User: A loop phenylalanine stands out in this site on an Enterococcus PTS EIIA type-2 domain-containing protein. Here are the target and an 88-residue minibinder.

Target: MVKKEIMYQTNFQTKEELFQGVTAFLVDKGFATAEFEAALREREERFPTGLPSEPPAAIPHSDGTYAKEDVIVGILNEQPLEFYQMGTNKSTLLHPRIVFVLLVRDKVTHLDQLQRIIEKAKDHDFLVRLQDASDEGQFTSLIQEEL

Starting binder: MSEEKIRRKGEELIEKMEKVLEKYKKTGKREDLQEFIIYLMGLIDIPNDDLKEQIDNLISELESLNIKDEELKRQIKDSIEILKEIKQ

This is the structural model for those sequences.
């Protein structure tokens, strides 16, 4: 079963700060090892994960090497971050506030969860409700019940 | 069996990507090529040692497209480069 965690109204200034912050969060909960931060950074550098949805999002992830649990972290950052669009060689820059971090050990489950997030991101109303959530409780309910 | 299941997932993604390219050839719609990029994201995460010929076929098909939209041309060029990188 994939755990769904949240980080609501974070104040990261860059995607690199987000990678550090989400890794610290996951390590503190016993869900990942500290090497996950570097893995996220390396994977994002090599193949960007910005999603050209409306509003935009990003899906940073790596393989399951550093996972102790299967987790998706839904993050709403207070300011837009900079992520290059997936499927490009750093040619299109997106400015998401919504970030889904995927940490899954099993490769088949990983692919299934990635596909689910991408399909859900086609739902403009869902993304608007995530971005416009009025409090942490509403954001949590959206992530845990609808993602 | 997880290796076989992963390989089948990779083959499914390639089939979806080929269908989207064929649809684009008929419609000329930007949305159809944008869908290709979404499937490419899934393919990046798959071990593809057994899929190299299929990836070569995708690259050849992308290279054959006559794209007039400059931004879309750049995105397709990027997709080709990504496919070449993951093939190695």
């Amino acid at each position: 079963m994939v755990k769904k965690e949240i980080m609501y109204q974070t104040n990261f200034q860059t995607k690199e700060e987000l990678f550090q912050g989400v890794t610290a969060f996951l390590v503190d909960k016993g869900f990942a090892t500290a090497e996950f931060e570097a893995a996220l950074r390396e994977r994002e550098e090599r193949f960007p994960t910005g999603l050209p949805s409306e509003p935009p999002a990003a899906i940073p992830h790596s393989d399951g090497t550093y996972a102790k649990e299967d987790v998706i972290v839904g993050i709403l950052n207070e300011q837009p971050l900079e992520f290059y669009q997936m499927g490009t060689n750093k040619s299109t820059l997106l400015h998401p506030r919504i970030v889904f971090v995927l940490l899954v050990r099993d490769k088949v489950t990983h692919l299934d969860q990635l596909q689910r997030i991408i399909e859900k991101a086609k739902d403009h109303d869902f993304l608007v409700r995530l971005q416009d959530a009025s409090d942490e409780g509403q954001f949590t309910s959206l992530i845990q019940e609808e993602l | 069996m997880s290796e076989e299941k992963i390989r089948r997932k990779g083959e499914e993604l390639i089939e979806k990507m080929e269908k989207v390219l064929e649809k684009y050839k008929k419609t000329g719609k930007r949305e159809d090529l944008q869908e290709f990029i979404i499937y490419l994201m899934g393919l990046i995460d798959i071990p593809n040692d057994d899929l190299k010929e299929q990836i070569d076929n995708l690259i050849s098909e992308l290279e054959s497209l006559n794209i007039k939209d400059e931004e879309l041309k750049r995105q397709i060029k990027d997709s080709i480069e990504i496919l070449k990188e993951i093939k190695q």

What can you tell me about swaps in the binder?

Model: Every structure and outcome I describe is computed, with no measurements behind it. I compare each mutant with the parent sequence, the best design so far, which only an improvement replaces.

User: Would Ile82→Asp loosen the binder's grip?

Model: Yes, the predicted grip loosens. Ile82, on helix 4, rests against target Phe47, Gly87 and Thr88, whereas aspartate keeps only Phe47. Binder Asp78 also loses its hydrogen bond to target Ser91. A charged group probably suits this nonpolar contact poorly.

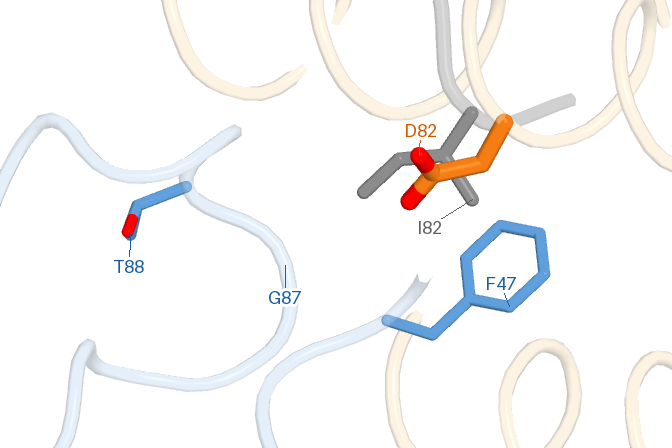
Ile82→Asp beside target Phe47, Gly87 and Thr88, with the old side chain gray, the new one orange and target residues blue. Only one of the repeated predictions is pictured each time, with dashes for its possible hydrogen bonds; the text counts only contacts that most of the models share.

User: Is Ile82→Tyr/Glu85→Lys a better binder than the parent sequence?

Model: No, it is predicted to be poorer. Tyrosine keeps isoleucine's partners and adds a hydrogen bond to the backbone of target Thr88. But lysine forfeits Glu85's salt bridge with target Arg46, and binder Ile86 leaves target Phe47. Either swap could be responsible.

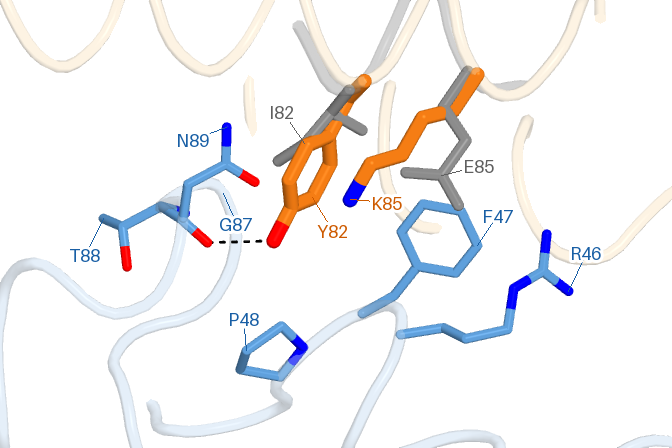
Ile82→Tyr/Glu85→Lys near target Arg46, Phe47 and Thr88.

User: True or false: Gln75→Asn/Asp78→Glu binds less tightly.

Model: False; it is modelled as binding more tightly and becomes the parent sequence. Asp78 already hydrogen-bonds to target Ser91 and the Asn89 backbone; the longer glutamate also reaches the backbone of Lys90 and Ser91. Asn75 bonds to target Ser91 and Thr92, where glutamine only grazed the loop. Both may contribute.

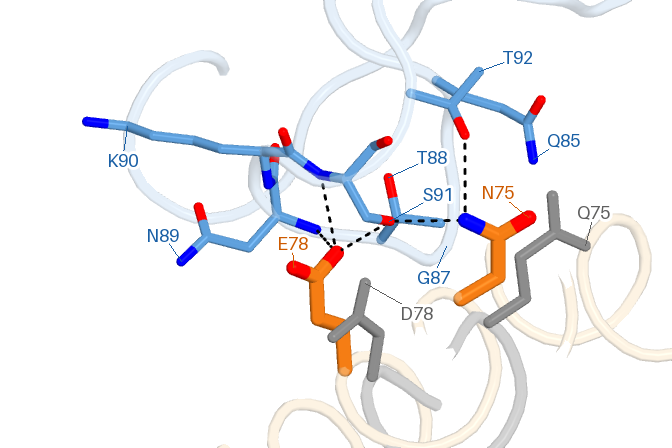
Gln75→Asn/Asp78→Glu along the target loop from Thr88 to Thr92.

User: Which way does Ile37→Phe/Met41→Gly/Asn75→Gln push binding?

Model: Upward, in the prediction, so all three carry forward. On helix 2, phenylalanine extends isoleucine's contact with target Gly87 to Thr88. Glycine gives up most of methionine's packing on target Thr49 and Met86, perhaps letting the helix settle closer. The restored Gln75 bonds to target Thr92 but not Ser91.

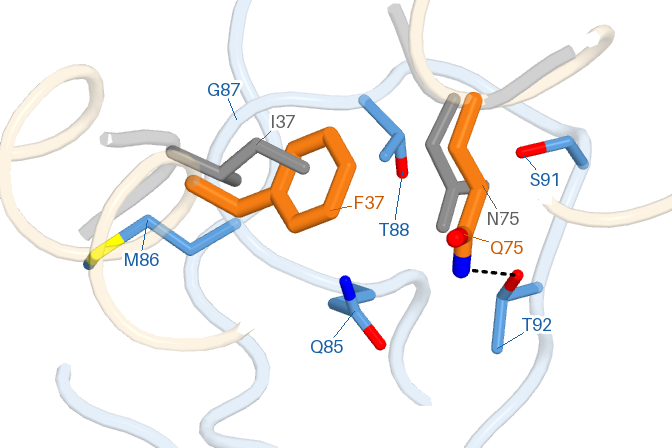
Ile37→Phe and Asn75→Gln near target Gly87, Thr88 and Thr92.

User: Does Ile44→Leu/Glu78→Ser make a better or worse binder?

Model: A far worse one, by prediction. Leucine still meets target Phe47, but serine retains only the Asn89 backbone bond among glutamate's hydrogen bonds to the target. It is probably too short, though leucine may share the blame.

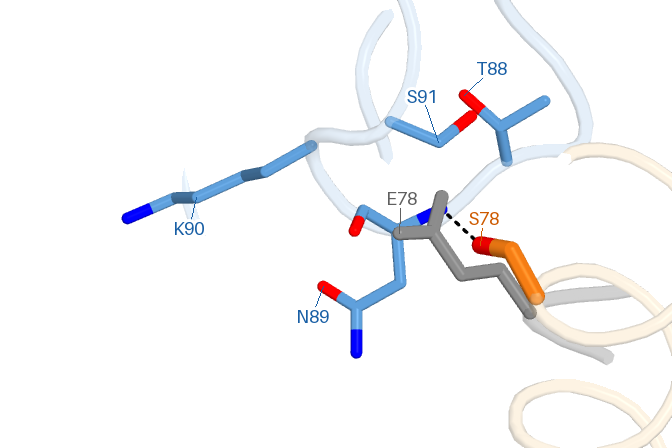
Glu78→Ser beside target Asn89, Lys90 and Ser91.

User: Would Arg74→Thr/Glu78→Val lose grip?

Model: Yes, the computed grip loosens sharply. Arg74 only brushes target Ser91, and threonine has no lasting contact. Valine touches target Thr88 and Asn89, but its side chain cannot hydrogen-bond, which seems the likelier cause.

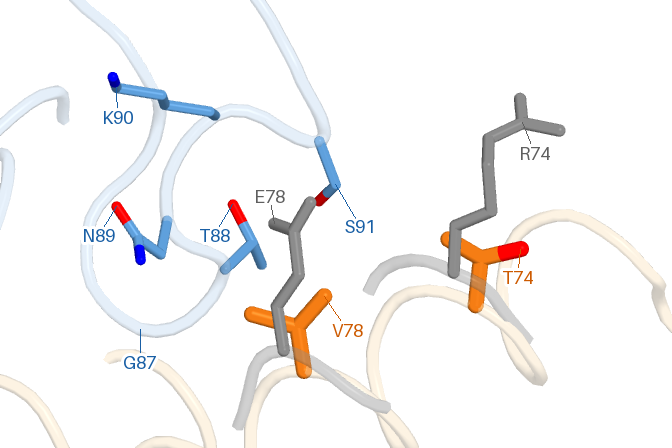
Arg74→Thr/Glu78→Val near target Thr88, Asn89 and Ser91.

User: Is Ile44→Leu/Ile86→Leu an improvement?

Model: No, it is predicted to be much poorer. Both isoleucines lean on target Phe47, and only Leu44 stays there. Binder Glu78 also loses part of its hold on target Ser91. Side-chain shape appears to matter even when the chemistry is conserved.

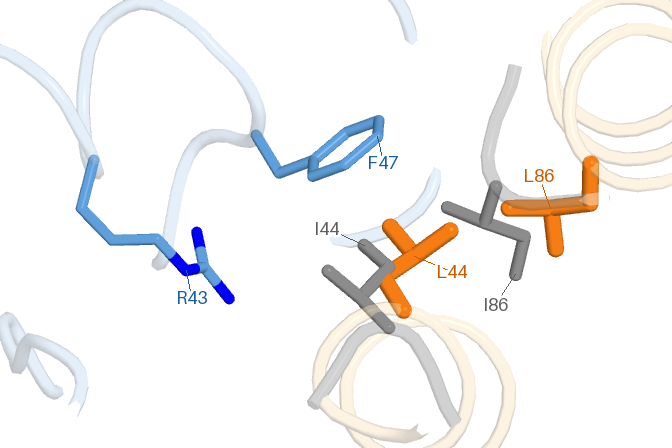
Ile44→Leu/Ile86→Leu around target Arg43 and Phe47.

User: True or false: Glu35→Lys/Leu40→Val weakens binding.

Model: False; predicted binding is roughly equal, and the parent sequence stays. Lysine loses Glu35's salt bridge with target Lys122, while valine touches target Gly87 as leucine does. That bridge seems dispensable.

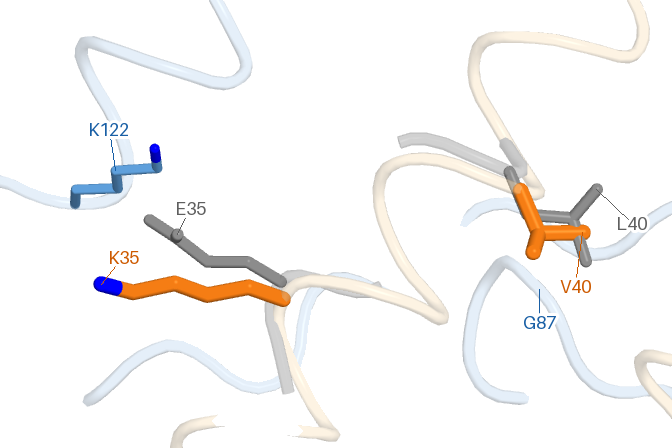
Glu35→Lys/Leu40→Val with target Gly87 and Lys122.

User: In which direction does Arg74→Ser move binding?

Model: Upward, as modelled, and Ser74 joins the parent sequence. Both side chains merely skim target Ser91, so the contacts do not explain the gain.

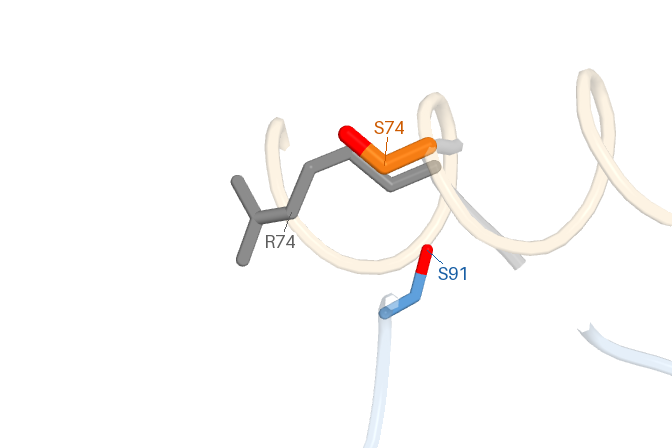
Arg74→Ser beside target Ser91.

User: Is the binder better or worse with Gly42→Asp?

Model: Neither; it is expected to stay comparable, so glycine remains. Aspartate packs against target Ile118, which glycine hardly reaches, but a carboxylate may gain little from a hydrophobic neighbour.

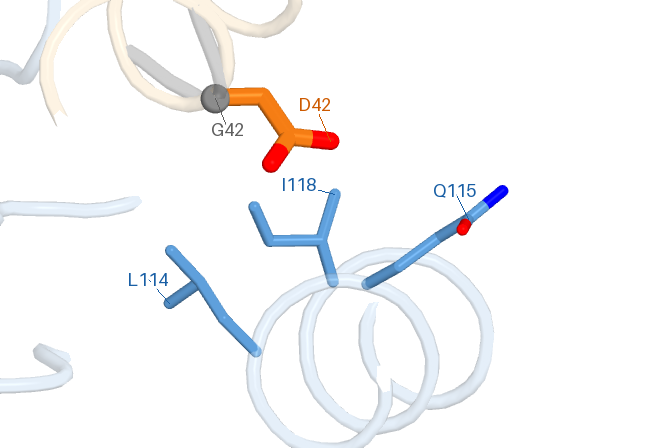
Gly42→Asp facing target Leu114, Gln115 and Ile118.

User: Would Gln34→Glu/Ile44→Thr loosen the grip?

Model: No, the predicted grip holds about steady. Glutamate loses Gln34's packing and hydrogen bond at target Pro52. Threonine, branched near the backbone like isoleucine, keeps target Phe47 and adds a hydrogen bond to Arg43. The effects may cancel, or both may be small.

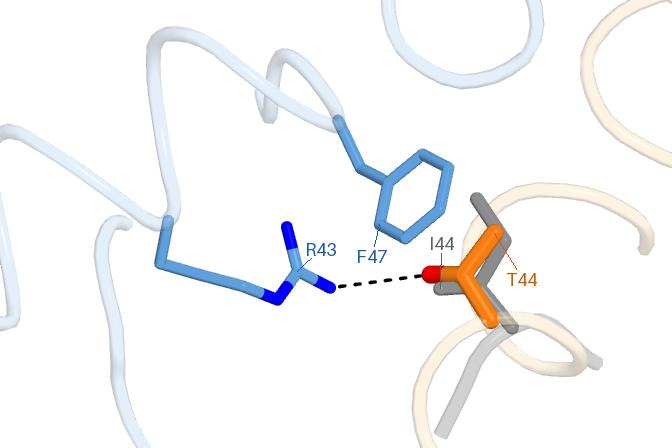
Ile44→Thr beside target Arg43 and Phe47.

User: Does Asp32→Tyr/Phe37→Met/Gly41→Asp beat the parent sequence?

Model: No, it is computed to be poorer. Position 32 makes no steady contact either way, and Met37 loses target Thr88. Asp41 gains a salt bridge with target Arg43 and a hydrogen bond to His61, but binder Asp45 already uses those partners, so the two acids may compete.

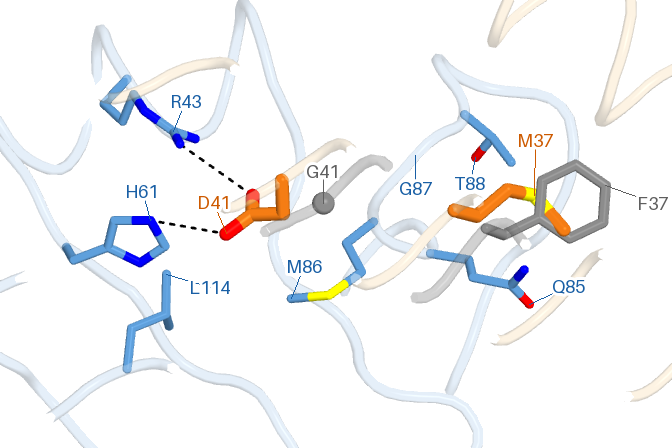
Phe37→Met/Gly41→Asp near target Arg43, His61, Met86 and Thr88.

User: True or false: Ile6→Leu/Glu78→Trp binds less tightly.

Model: True, far less tightly in the model. On helix 1, leucine keeps target Lys107 and Val108 but loses Leu111. Tryptophan spreads over target Phe47 and Gly87 through Asn89, yet makes none of glutamate's hydrogen bonds. Bulk apparently cannot replace them.

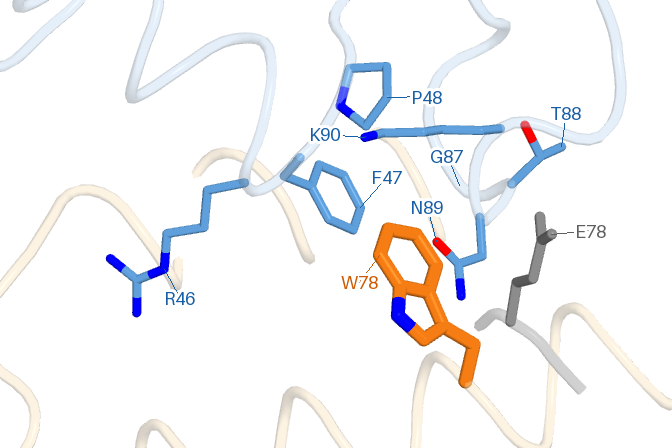
Glu78→Trp near target Phe47 and Gly87 through Lys90.

User: Where does Gly42→Met/Glu71→Gln send binding?

Model: Predicted binding rises, and both enter the parent sequence. Methionine lies against target Gln115 and Ile118, plausibly a better match than glycine or aspartate. Gln71 hydrogen-bonds to target Thr92 and the Ser91 backbone, which glutamate only brushed. Neither swap can claim sole credit.

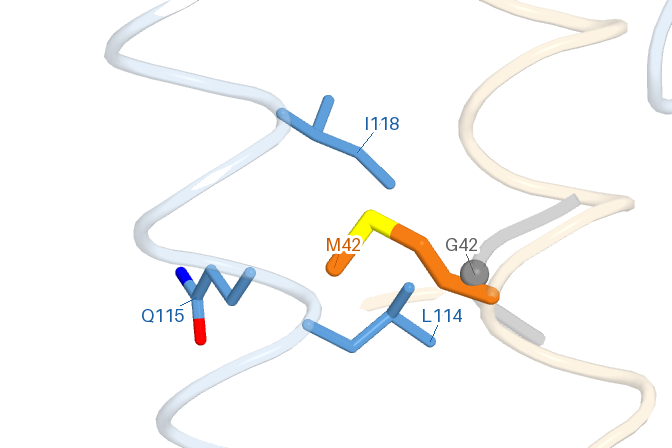
Gly42→Met against target Leu114, Gln115 and Ile118.

User: Does Lys16→Thr/Gln71→Leu/Ile82→Val make it better or worse?

Model: Neither; the prediction is comparable. Thr16 drops a faint contact with target Gln115, Leu71 trades its hydrogen bonds for packing on target Ser91, and Val82 keeps only target Phe47. Gln71's bonds therefore look optional, and a smaller nonpolar residue seems tolerable at 82.

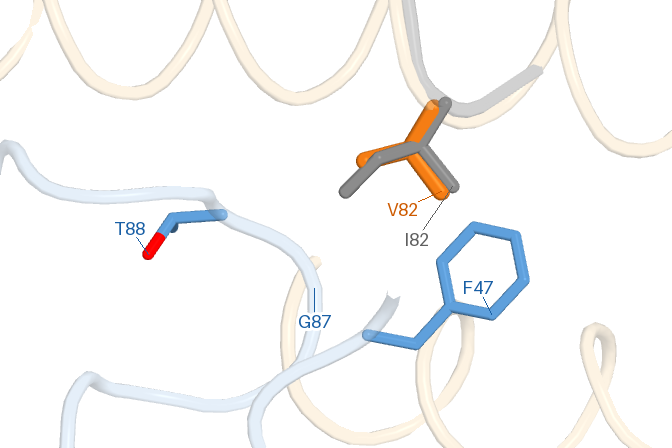
Ile82→Val beside target Phe47, Gly87 and Thr88.

User: Would Phe37→Met/Glu78→Lys/Glu85→Arg lose grip?

Model: Yes, the modelled grip loosens. Methionine keeps phenylalanine's partners here, but Lys78 retains only packing on target Thr88, and Arg85 loses the salt bridge with target Arg46. Reversing those charges probably costs most, as neither side chain can accept hydrogen bonds as glutamate does.

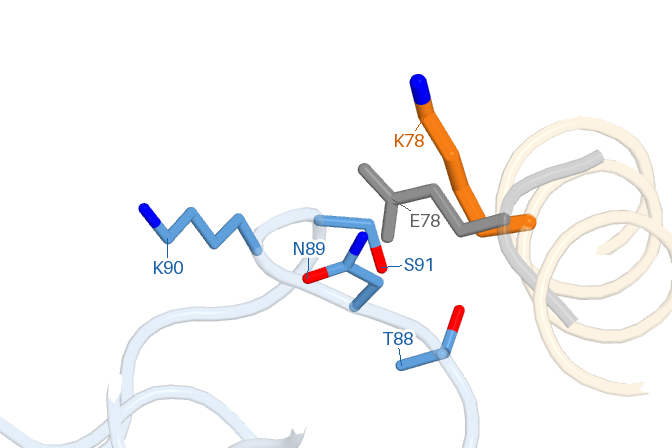
Glu78→Lys by target Thr88 through Ser91.

User: Is Lys16→Ile/Ile38→Val a better binder?

Model: No, it is predicted to be on par. Ile16 loses lysine's light touch on target Gln115. Val38 keeps target Pro52 and Ile118 but misses Met86, apparently at little cost.

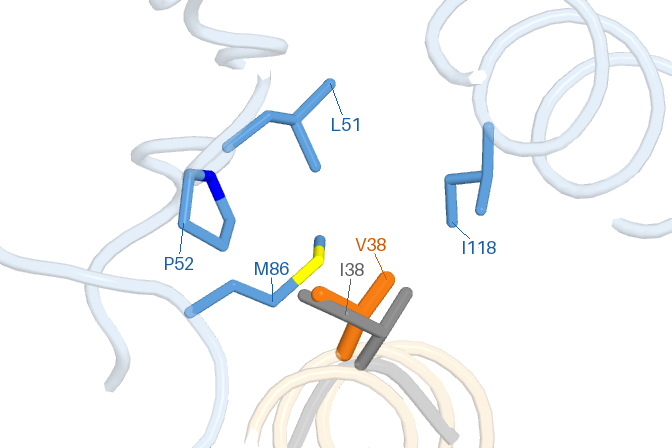
Ile38→Val among target Pro52, Met86 and Ile118.

User: Which design is best overall, and what does this target want?

Model: The best carries Ile37→Phe/Met41→Gly/Gly42→Met/Glu71→Gln/Arg74→Ser/Asp78→Glu and is predicted to bind far better than the starting design.

Final binder: MSEEKIRRKGEELIEKMEKVLEKYKKTGKREDLQEFFIYLGMLIDIPNDDLKEQIDNLISELESLNIKDEQLKSQIKESIEILKEIKQ

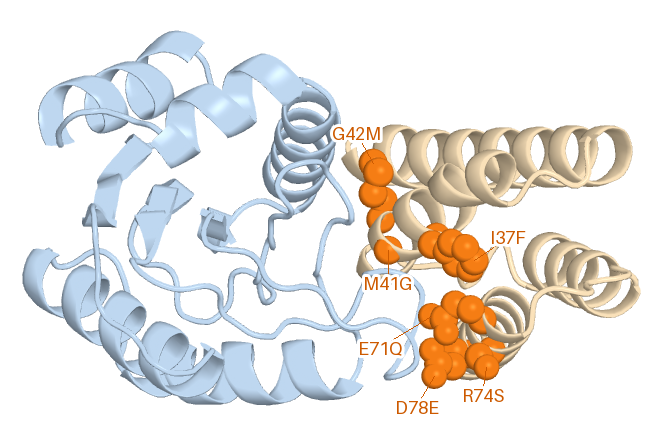
The final complex, with the target pale blue, the binder pale orange and side chains that differ from the start as orange spheres.

The predictions favor glutamate at binder position 78, long enough to hydrogen-bond along target Asn89 to Ser91. Every mutant replacing it fares worse, though each carries other swaps too. Around target Phe47 they favor isoleucines at 44, 82 and 86, with threonine apparently tolerated at 44 and valine at 82, plus Glu85 paired with target Arg46.

On helix 2, the favored combination has an aromatic at 37 over target Gly87 and Thr88, glycine at 41 and methionine at 42 against target Ile118. Binder position 74 prefers serine to arginine, for unclear reasons. Binder Asp45 engages target Arg43, His61 and His110, and helix 1 covers target Val108 and Leu111, though no mutant isolates their value.

The predictions argue against aspartate at binder position 82 and, less certainly, against leucine at 44 or 86, an acid at 41, a positive charge at 85, and short, hydrophobic or positive side chains at 78.